# Side-chain variation in a minibinder against ribosomal protein uL29

The binder covered a helical surface of large ribosomal subunit protein uL29 from Chloroflexota. Arginines and lysines dominated much of this surface, which gave way at one end to glutamate, threonine and aliphatic side chains.

Target sequence: MRISEVRELDDTELGKELGDQERGLMNLRFRKATLQLSNTNELKNARRTIARIKTVIRERVITAGLEVEQAAPEKPADIAPEPETSTETTTESEGK

The binder had 82 residues and faced the target with two helices.

Starting sequence: SKKLKKKLQKLIFKLKKKADDLMDKSFDKADKIAKKLKKKTGSKKDKQKIDDLEMMADDIIFAIHFQLSSPLTELEVFVKNN

Computed backbone of the complex, before any changes:
């Protein structure tokens, strides 16, 4: 599935397609581990499709986050003082 | 600046399309290189290593694309809304 086709999907379709592809990838990995997979191109293509879907989902998250911030810039309450320990934001995915 | 906004939107669209095309062309080239290398060896072990190297190359190709697509998307939203 090419990136241009992935970009045509809406958010609901992206989530569904990601789930379908990840389940398919798990099945391909099982078939490879049990020596039932003769064509490794299926595994490569599945990995590439999942990565394309994840990229487009990330773009949609960026877009939604910025548009919500501009439309409603203030939180209703910032008095939830969480200790900023183990914040997920320190787990950067840009290292690759 | 209504004309500047349209010009920037068009440029950002073209840059995102170029990033997509670069990724797809890089995958096609990696496939061609892997296929050529596999033809030069009969060893099953070597063919597996070529597949592993191609998966590593694919990870690099996606990392580059991701680093391009994220800021271009941020710019796209900024220009659209301002």
């Amino acid at each position: 599935m090419r990136i241009s086709e992935v970009r045509e999907l809406d958010d609901t379709e992206l989530g569904k397609e990601l789930g379908d592809q990840e389940r398919g990838l798990m099945n391909l990995r099982f078939r490879k581990a049990t020596l039932q997979l003769s064509n490794t191109n299926e595994l490569k293509n599945a990995r590439r499709t999942i990565a394309r879907i994840k990229t487009v989902i990330r773009e949609r998250v960026i877009t939604a986050g910025l548009e919500v911030e501009q439309a409603a810039p203030e939180k209703p309450a910032d008095i939830a003082p969480e200790p900023e320990t183990s914040t997920e934001t320190t787990t950067e995915s840009e290292g690759k | 600046s209504k004309k500047l906004k349209k010009k920037l939107q068009k440029l950002i669209f073209k840059l995102k399309k170029k990033a997509d095309d670069l990724m797809d062309k890089s995958f096609d080239k990696a496939d061609k290189i892997a296929k050529k290398l596999k033809k030069k060896t009969g060893s099953k072990k070597d063919k597996q290593k070529i597949d592993d190297l191609e998966m590593m190359a694919d990870d690099i190709i996606f990392a580059i694309h991701f680093q391009l697509s994220s800021p271009l998307t941020e710019l796209e939203v900024f220009v659209k809304n301002n």

Every structure and every statement about binding here came from computation, not experiment. Each variant was made from, and compared with, the template, meaning the best design up to that point. Mutations always refer to the binder.

1. In p.Phe27Met/p.Phe62Tyr, two aromatic residues were replaced. Phe27 in helix 1 had lain against target Arg48 and Arg52, and Phe62 in helix 2 against those arginines and Ala51. Predicted affinity was about the same, and the starting design remained the template. Met27 kept only target Arg48 and Tyr62 only Ala51, suggesting that some of the original ring packing was dispensable.

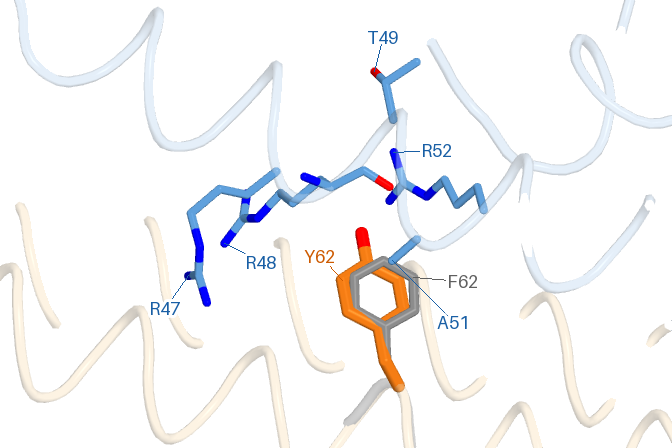
The p.Phe62Tyr site near target Arg48, Ala51 and Arg52, with the old binder overlaid on the new pose (old side chain gray, new orange, target residues blue). These views use one predicted model apiece and draw its polar contacts as dashes; the text counts only contacts that most of the models share.

2. The pair p.Asp20Ile/p.Asp24Thr removed acids from helix 1. Asp20 had touched target Ile3 and formed a salt bridge with Arg7, while Asp24 had paired with target Arg2 and Arg52. The variant was a poorer predicted binder. Ile20 only grazed its neighbours, Thr24 had no stable partner, and binder Met23 lost its packing. Leaving the arginines without these countercharges was the likely cost.

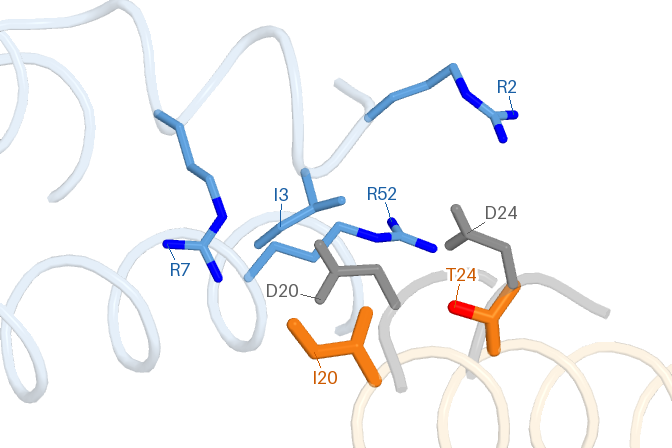
The p.Asp20Ile/p.Asp24Thr sites with target Arg2, Ile3, Arg7 and Arg52.

3. In p.Asp20Ile/p.Asp59Trp, the partner of target Arg7 was replaced along with Asp59, which had bridged from helix 2 to target Arg47. Predicted affinity was much lower. Ile20 rested against target Ile3, Thr55 and Glu59, but Trp59 made no lasting contact. The added packing apparently could not substitute for charge pairing.

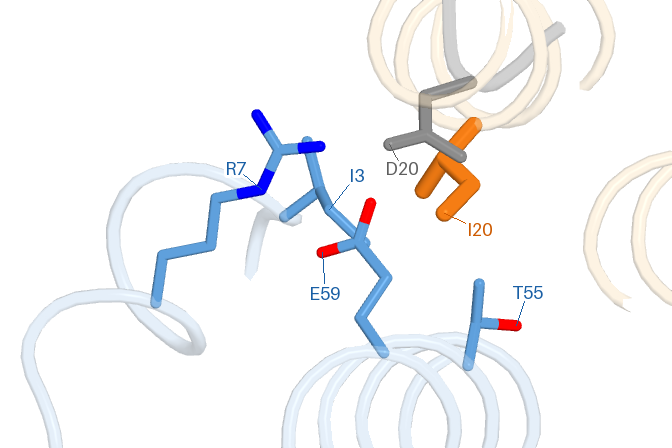
The p.Asp20Ile site with target Ile3, Arg7, Thr55 and Glu59, the old binder overlaid on the new pose.

4. The mutations p.Asp24Ile/p.Phe62Glu removed the acid paired with target Arg2 and Arg52 and the ring covering target Arg48, Ala51 and Arg52. They were predicted to impair binding severely. The binder could not be placed reliably on the target, so no contacts were available to explain the loss.

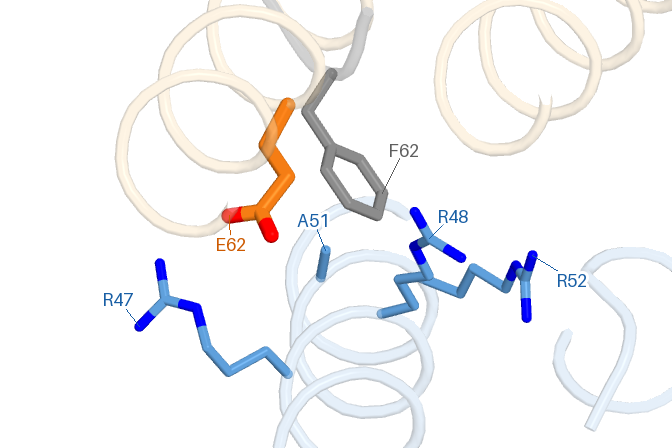
The p.Phe62Glu site with target Arg47, Arg48, Ala51 and Arg52.

5. Both mutations in p.Lys16Arg/p.Met23Gln lay in helix 1. Lys16 had bridged to target Glu59 near the like charge of Arg7, and Met23 had touched target Ile3 and Arg52. The modelled interaction was essentially unchanged, and the template was kept. Arg16 preserved the bridge and also leaned on target Arg7, whereas Gln23 made only marginal contact. The effects may have been small or may have cancelled.

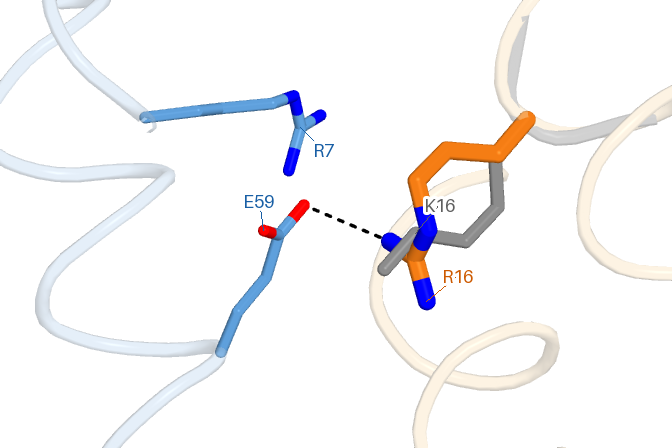
The p.Lys16Arg site with target Arg7 and Glu59, the old binder overlaid on the new pose.

6. In helix 2, p.Glu54Val/p.Asp58Ala replaced Glu54, which had formed salt bridges with target Lys44 and Arg48, and Asp58, another partner of that arginine. The modelled interaction became weaker. Val54 and Ala58 scarcely reached target Arg48, and were probably too short and too nonpolar for this basic patch.

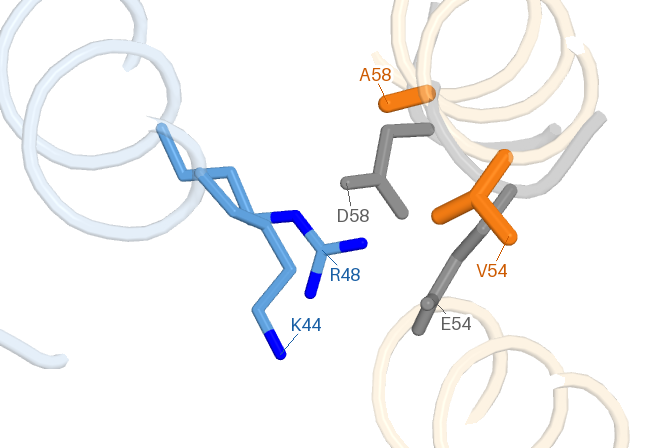
The p.Glu54Val/p.Asp58Ala sites with target Lys44 and Arg48.

7. The pair p.Asp58Glu/p.Phe62Trp enlarged the acid bound to target Arg48 and the ring over target Arg48, Ala51 and Arg52. Predicted affinity was lower. Glu58 kept the salt bridge, and Trp62 hydrogen-bonded to target Thr55 and the Ala51 backbone. However, binder Asp31 lost target Arg48 and binder Asp51 lost target Thr40, so the extra bulk may have disturbed the fit elsewhere.

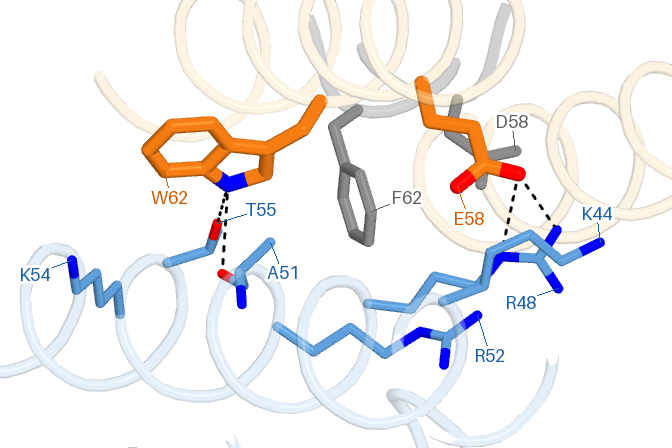
The p.Asp58Glu/p.Phe62Trp sites with target Arg48, Ala51, Arg52 and Thr55.

8. In p.Lys16Arg/p.Ser69Ala, both replaced residues had engaged target Glu59, Lys16 through a salt bridge and Ser69 through a hydrogen bond from helix 2. The variant was a better predicted binder and became the template. Arg16 retained the bridge and added contact with target Arg7, while Ala69 sat against target Glu59. Because Arg16 had brought no net gain in variant 5, the small, helix-favoring alanine was a plausible contributor, although neither mutation was tested alone.

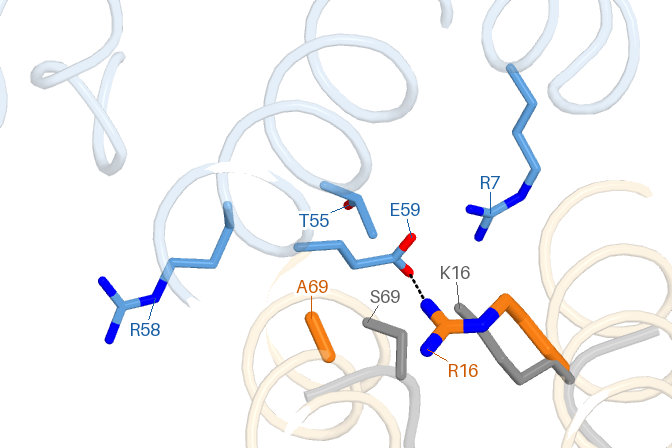
The p.Lys16Arg/p.Ser69Ala sites with target Arg7, Thr55, Arg58 and Glu59.

9. The mutations p.Met23Arg/p.Val77Ser replaced hydrophobic residues. Met23 had contacted target Ile3 and Arg52, and Val77, late in helix 2, target Thr63 and Leu66. A far poorer predicted binder resulted. Its placement was too uncertain to assign contacts, but repulsion between Arg23 and target Arg52, or loss of the valine's packing, could have been responsible.

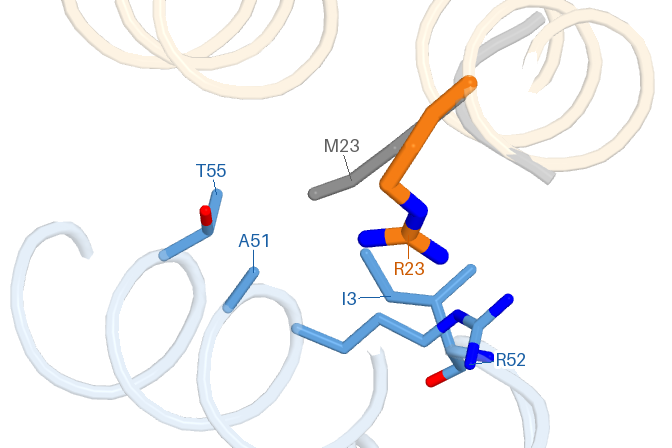
The p.Met23Arg site with target Ile3, Arg52 and Thr55, the variant overlaid on the template's pose.

10. In p.Asp31Gly/p.Glu54Gln, charge was removed from Asp31 in helix 1, a partner of target Lys44, and from Glu54, a partner of target Lys44 and Arg48. This was predicted to impair binding. Gly31 made no persistent contact, and Gln54 hydrogen-bonded to target Lys44. A neutral amide probably replaced the salt bridges poorly, and glycine may also have loosened the helix here.

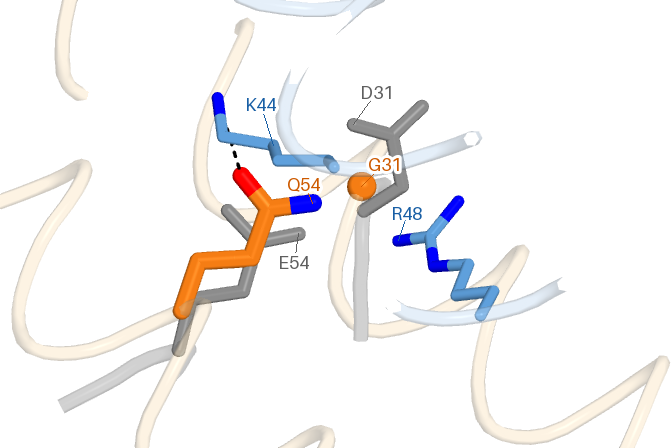
The p.Asp31Gly/p.Glu54Gln sites with target Lys44 and Arg48.

11. Larger hydrophobic residues were introduced by p.Phe27Trp/p.Val77Leu, where Phe27 had touched target Arg48 and Arg52, and Val77 target Thr63 and Leu66. The modelled interaction weakened. Both positions kept their neighbours, and Trp27 added target Ala51 and a backbone hydrogen bond with Arg48. Binder Met23 lost target Arg52, possibly through crowding, but the contacts otherwise left the result unexplained.

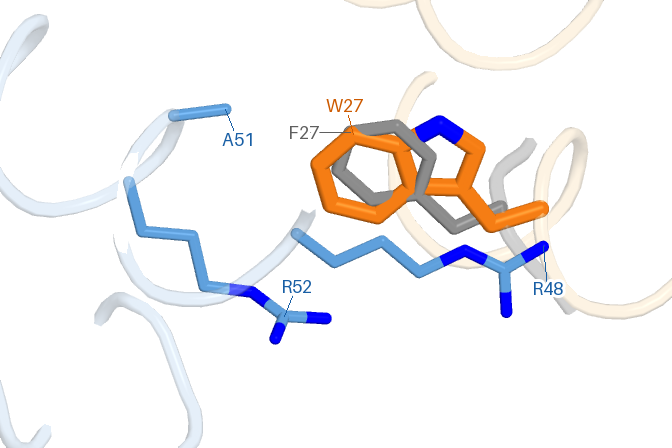
The p.Phe27Trp site with target Arg48, Ala51 and Arg52.

12. The pair p.Met23Lys/p.Asp31Glu changed the methionine beside target Ile3 and Arg52 and lengthened the acid paired with target Lys44. Predicted affinity was far lower. Glu31 bridged to target Lys44 and Arg48, whereas Lys23 lost the packing and brought a positive charge close to target Arg52. That repulsion was the likelier cause, consistent with variant 9 and with the tolerance of neutral glutamine in variant 5.

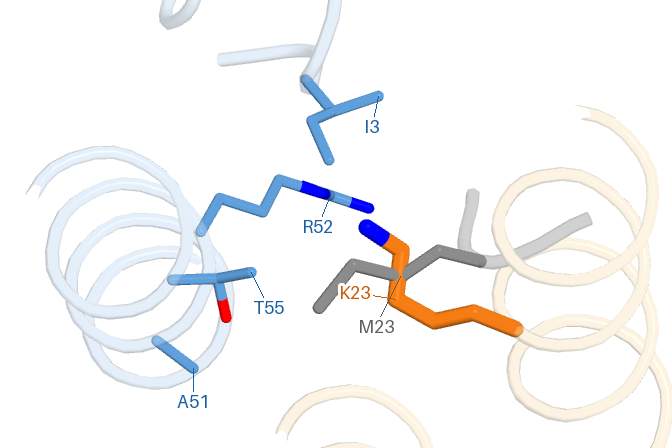
The p.Met23Lys site with target Ile3, Ala51, Arg52 and Thr55.

13. In p.Phe13Glu/p.Phe27Glu, two rings in helix 1 became acids. Phe13 had made no regular contact, and Phe27 had rested on target Arg48 and Arg52. The change was predicted to improve binding and was carried forward. Glu27 still lay along target Arg48 and took over the salt bridge to target Arg52 from binder Asp24. Glu13 stayed clear of the target, but may have helped by making the binder's overall charge more complementary.

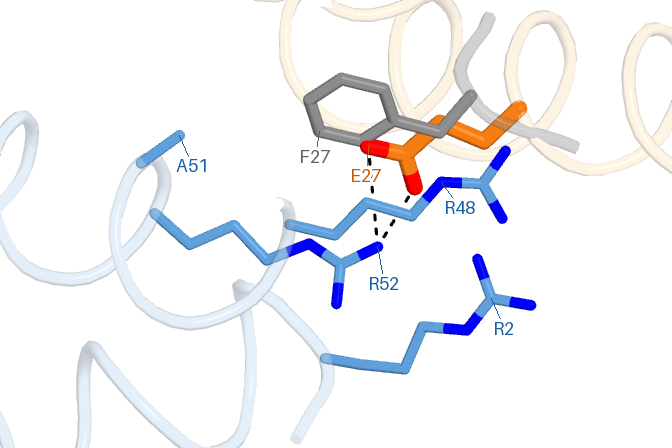
The p.Phe27Glu site with target Arg2, Arg48, Ala51 and Arg52.

14. The helix 2 mutations p.Asp58Gln/p.Val77Glu replaced an acid bound to target Arg48 and the valine against target Thr63 and Leu66. The modelled interaction became much weaker. Gln58 shifted to target Lys44 and Arg47, and Glu77 retained only target Thr63. The lost salt bridge and the charge placed at a largely nonpolar contact may both have mattered.

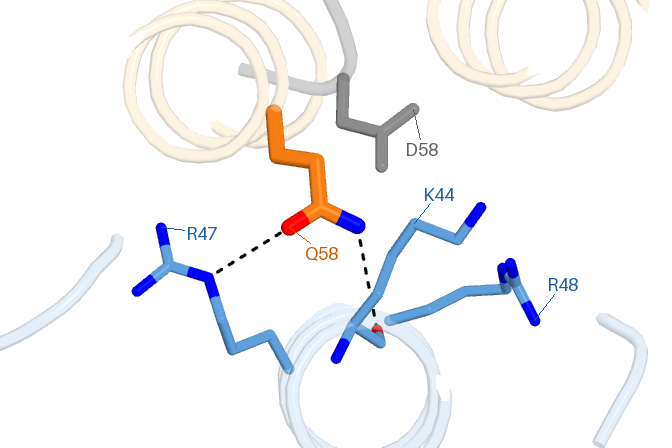
The p.Asp58Gln site with target Lys44, Arg47 and Arg48.

15. With p.Glu27Phe/p.Ala69Ser, two positions returned to their starting residues. Glu27 had touched target Arg48 and bridged to Arg52, and Ala69 had abutted target Glu59. The variant was a poorer predicted binder. Phe27 covered the arginines without offering a countercharge, and Ser69 regained its hydrogen bond. This implied that Glu27, Ala69 or both had contributed to the earlier gains.

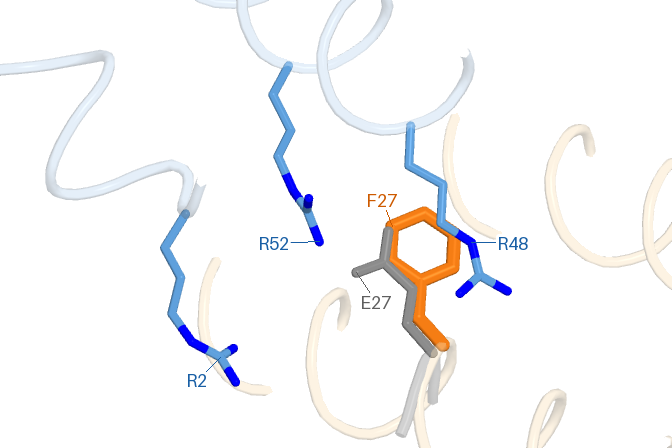
The p.Glu27Phe site with target Arg2, Arg48 and Arg52.

16. In helix 2, p.Phe62Gly/p.Pro71Ala removed a ring that by then contacted target Arg47, Arg48 and Ala51, and a proline with no stable target partner. Predicted affinity was higher, and the variant became the template. Neither new residue engaged the target, although binder Val77 exchanged target Thr63 for Ile62. The contacts did not explain the gain. Replacing a helix-distorting proline, or shedding bulk at position 62, may have let the helix sit better.

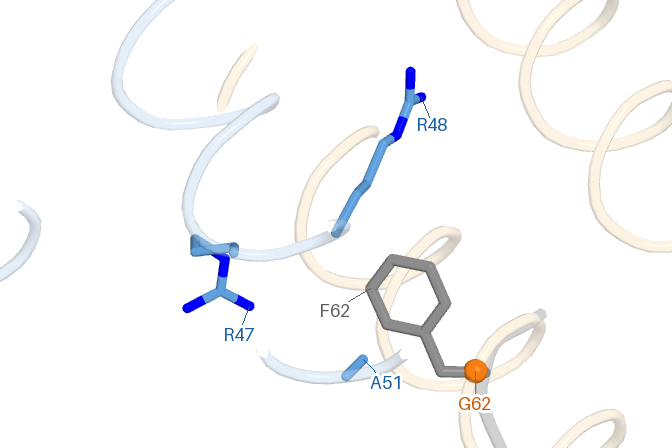
The p.Phe62Gly site with target Arg47, Arg48 and Ala51.

17. The pair p.Asp20Leu/p.Asp24Asn neutralized Asp20, which had touched target Ile3 and bridged to Arg7, and Asp24, which now only skimmed target Ile3 and Arg52. It was predicted to impair binding greatly. Leu20 kept target Ile3 but not Arg7, Asn24 remained peripheral, and binder Met23 and His65 lost target Ile3. As in variants 2 and 3, loss of the Asp20 salt bridge was a probable cause.

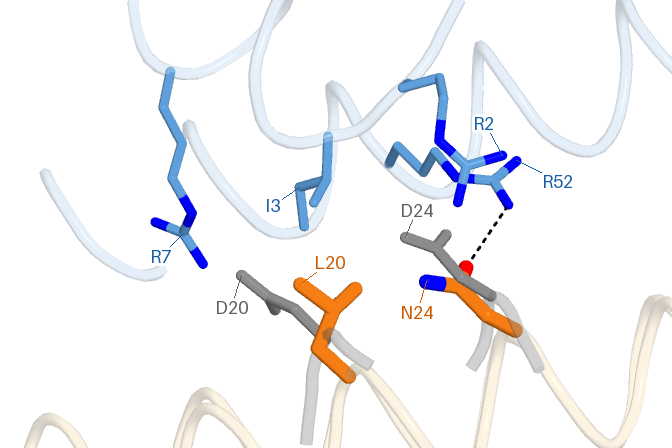
The p.Asp20Leu/p.Asp24Asn sites with target Arg2, Ile3, Arg7 and Arg52.

18. In p.Glu27Gln/p.Met55Glu, a negative charge moved from helix 1 to helix 2. Glu27 had engaged target Arg48 and Arg52, and Met55 had lain against target Leu43 and Arg47. Predicted affinity hardly changed, and the template was retained. Gln27 hydrogen-bonded to target Arg52, while Glu55 bridged to target Arg47 in place of binder Asp59. Interactions appeared to have been exchanged without net benefit.

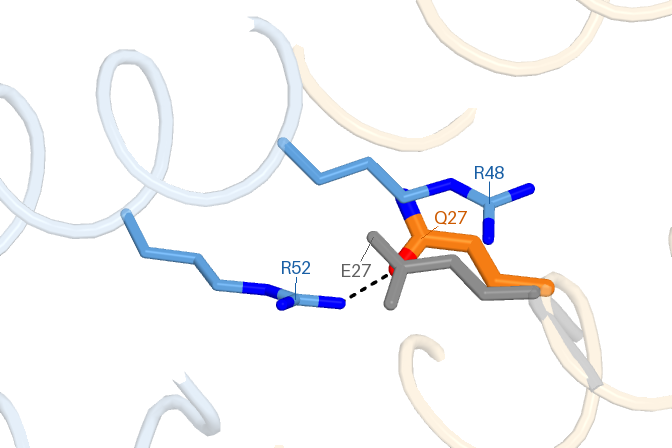
The p.Glu27Gln site with target Arg48 and Arg52, the old binder overlaid on the new pose.

The best design was variant 16, a far better predicted binder than the start, with a confidently modelled interface. It carried p.Phe13Glu/p.Lys16Arg/p.Phe27Glu/p.Phe62Gly/p.Ser69Ala/p.Pro71Ala.

Final sequence: SKKLKKKLQKLIEKLRKKADDLMDKSEDKADKIAKKLKKKTGSKKDKQKIDDLEMMADDIIGAIHFQLASALTELEVFVKNN

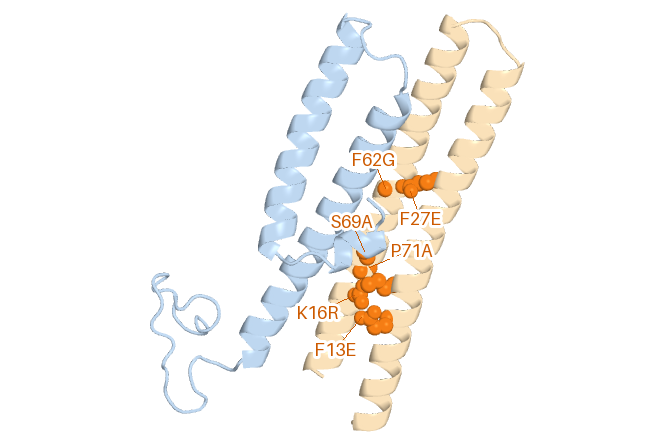
The final complex, with the target pale blue, the binder pale orange and side chains that differ from the start as orange spheres.

The predictions favored a binder that met the target's basic residues with carboxylates. Binder Asp20 paired with target Arg7, Glu27 with target Arg52, Asp31 and Glu54 with target Lys44 and Arg48, Asp58 with target Arg48, and Asp59 with target Arg47. Position 27 was comparatively permissive, since glutamine was tolerated there alongside a new acid at position 55. Binder Arg16 supplied the opposite charge for target Glu59.

Uncharged side chains completed the favored interface: Met23 against target Ile3 and Arg52, Met55 against target Leu43 and Arg47, His65 and Phe66 around target Thr55, and Ala69, Thr73 and Val77 along target Glu59 and Ile62. Position 62 needed no aromatic ring, at least with alanine replacing proline at 71.

The predictions disfavored neutralizing binder positions 20, 54 or 58, placing a positive charge at 23, introducing tryptophan at 27, 59 or 62, and making 77 polar. Because mutations were always made in pairs, each of these single-position preferences remained an inference.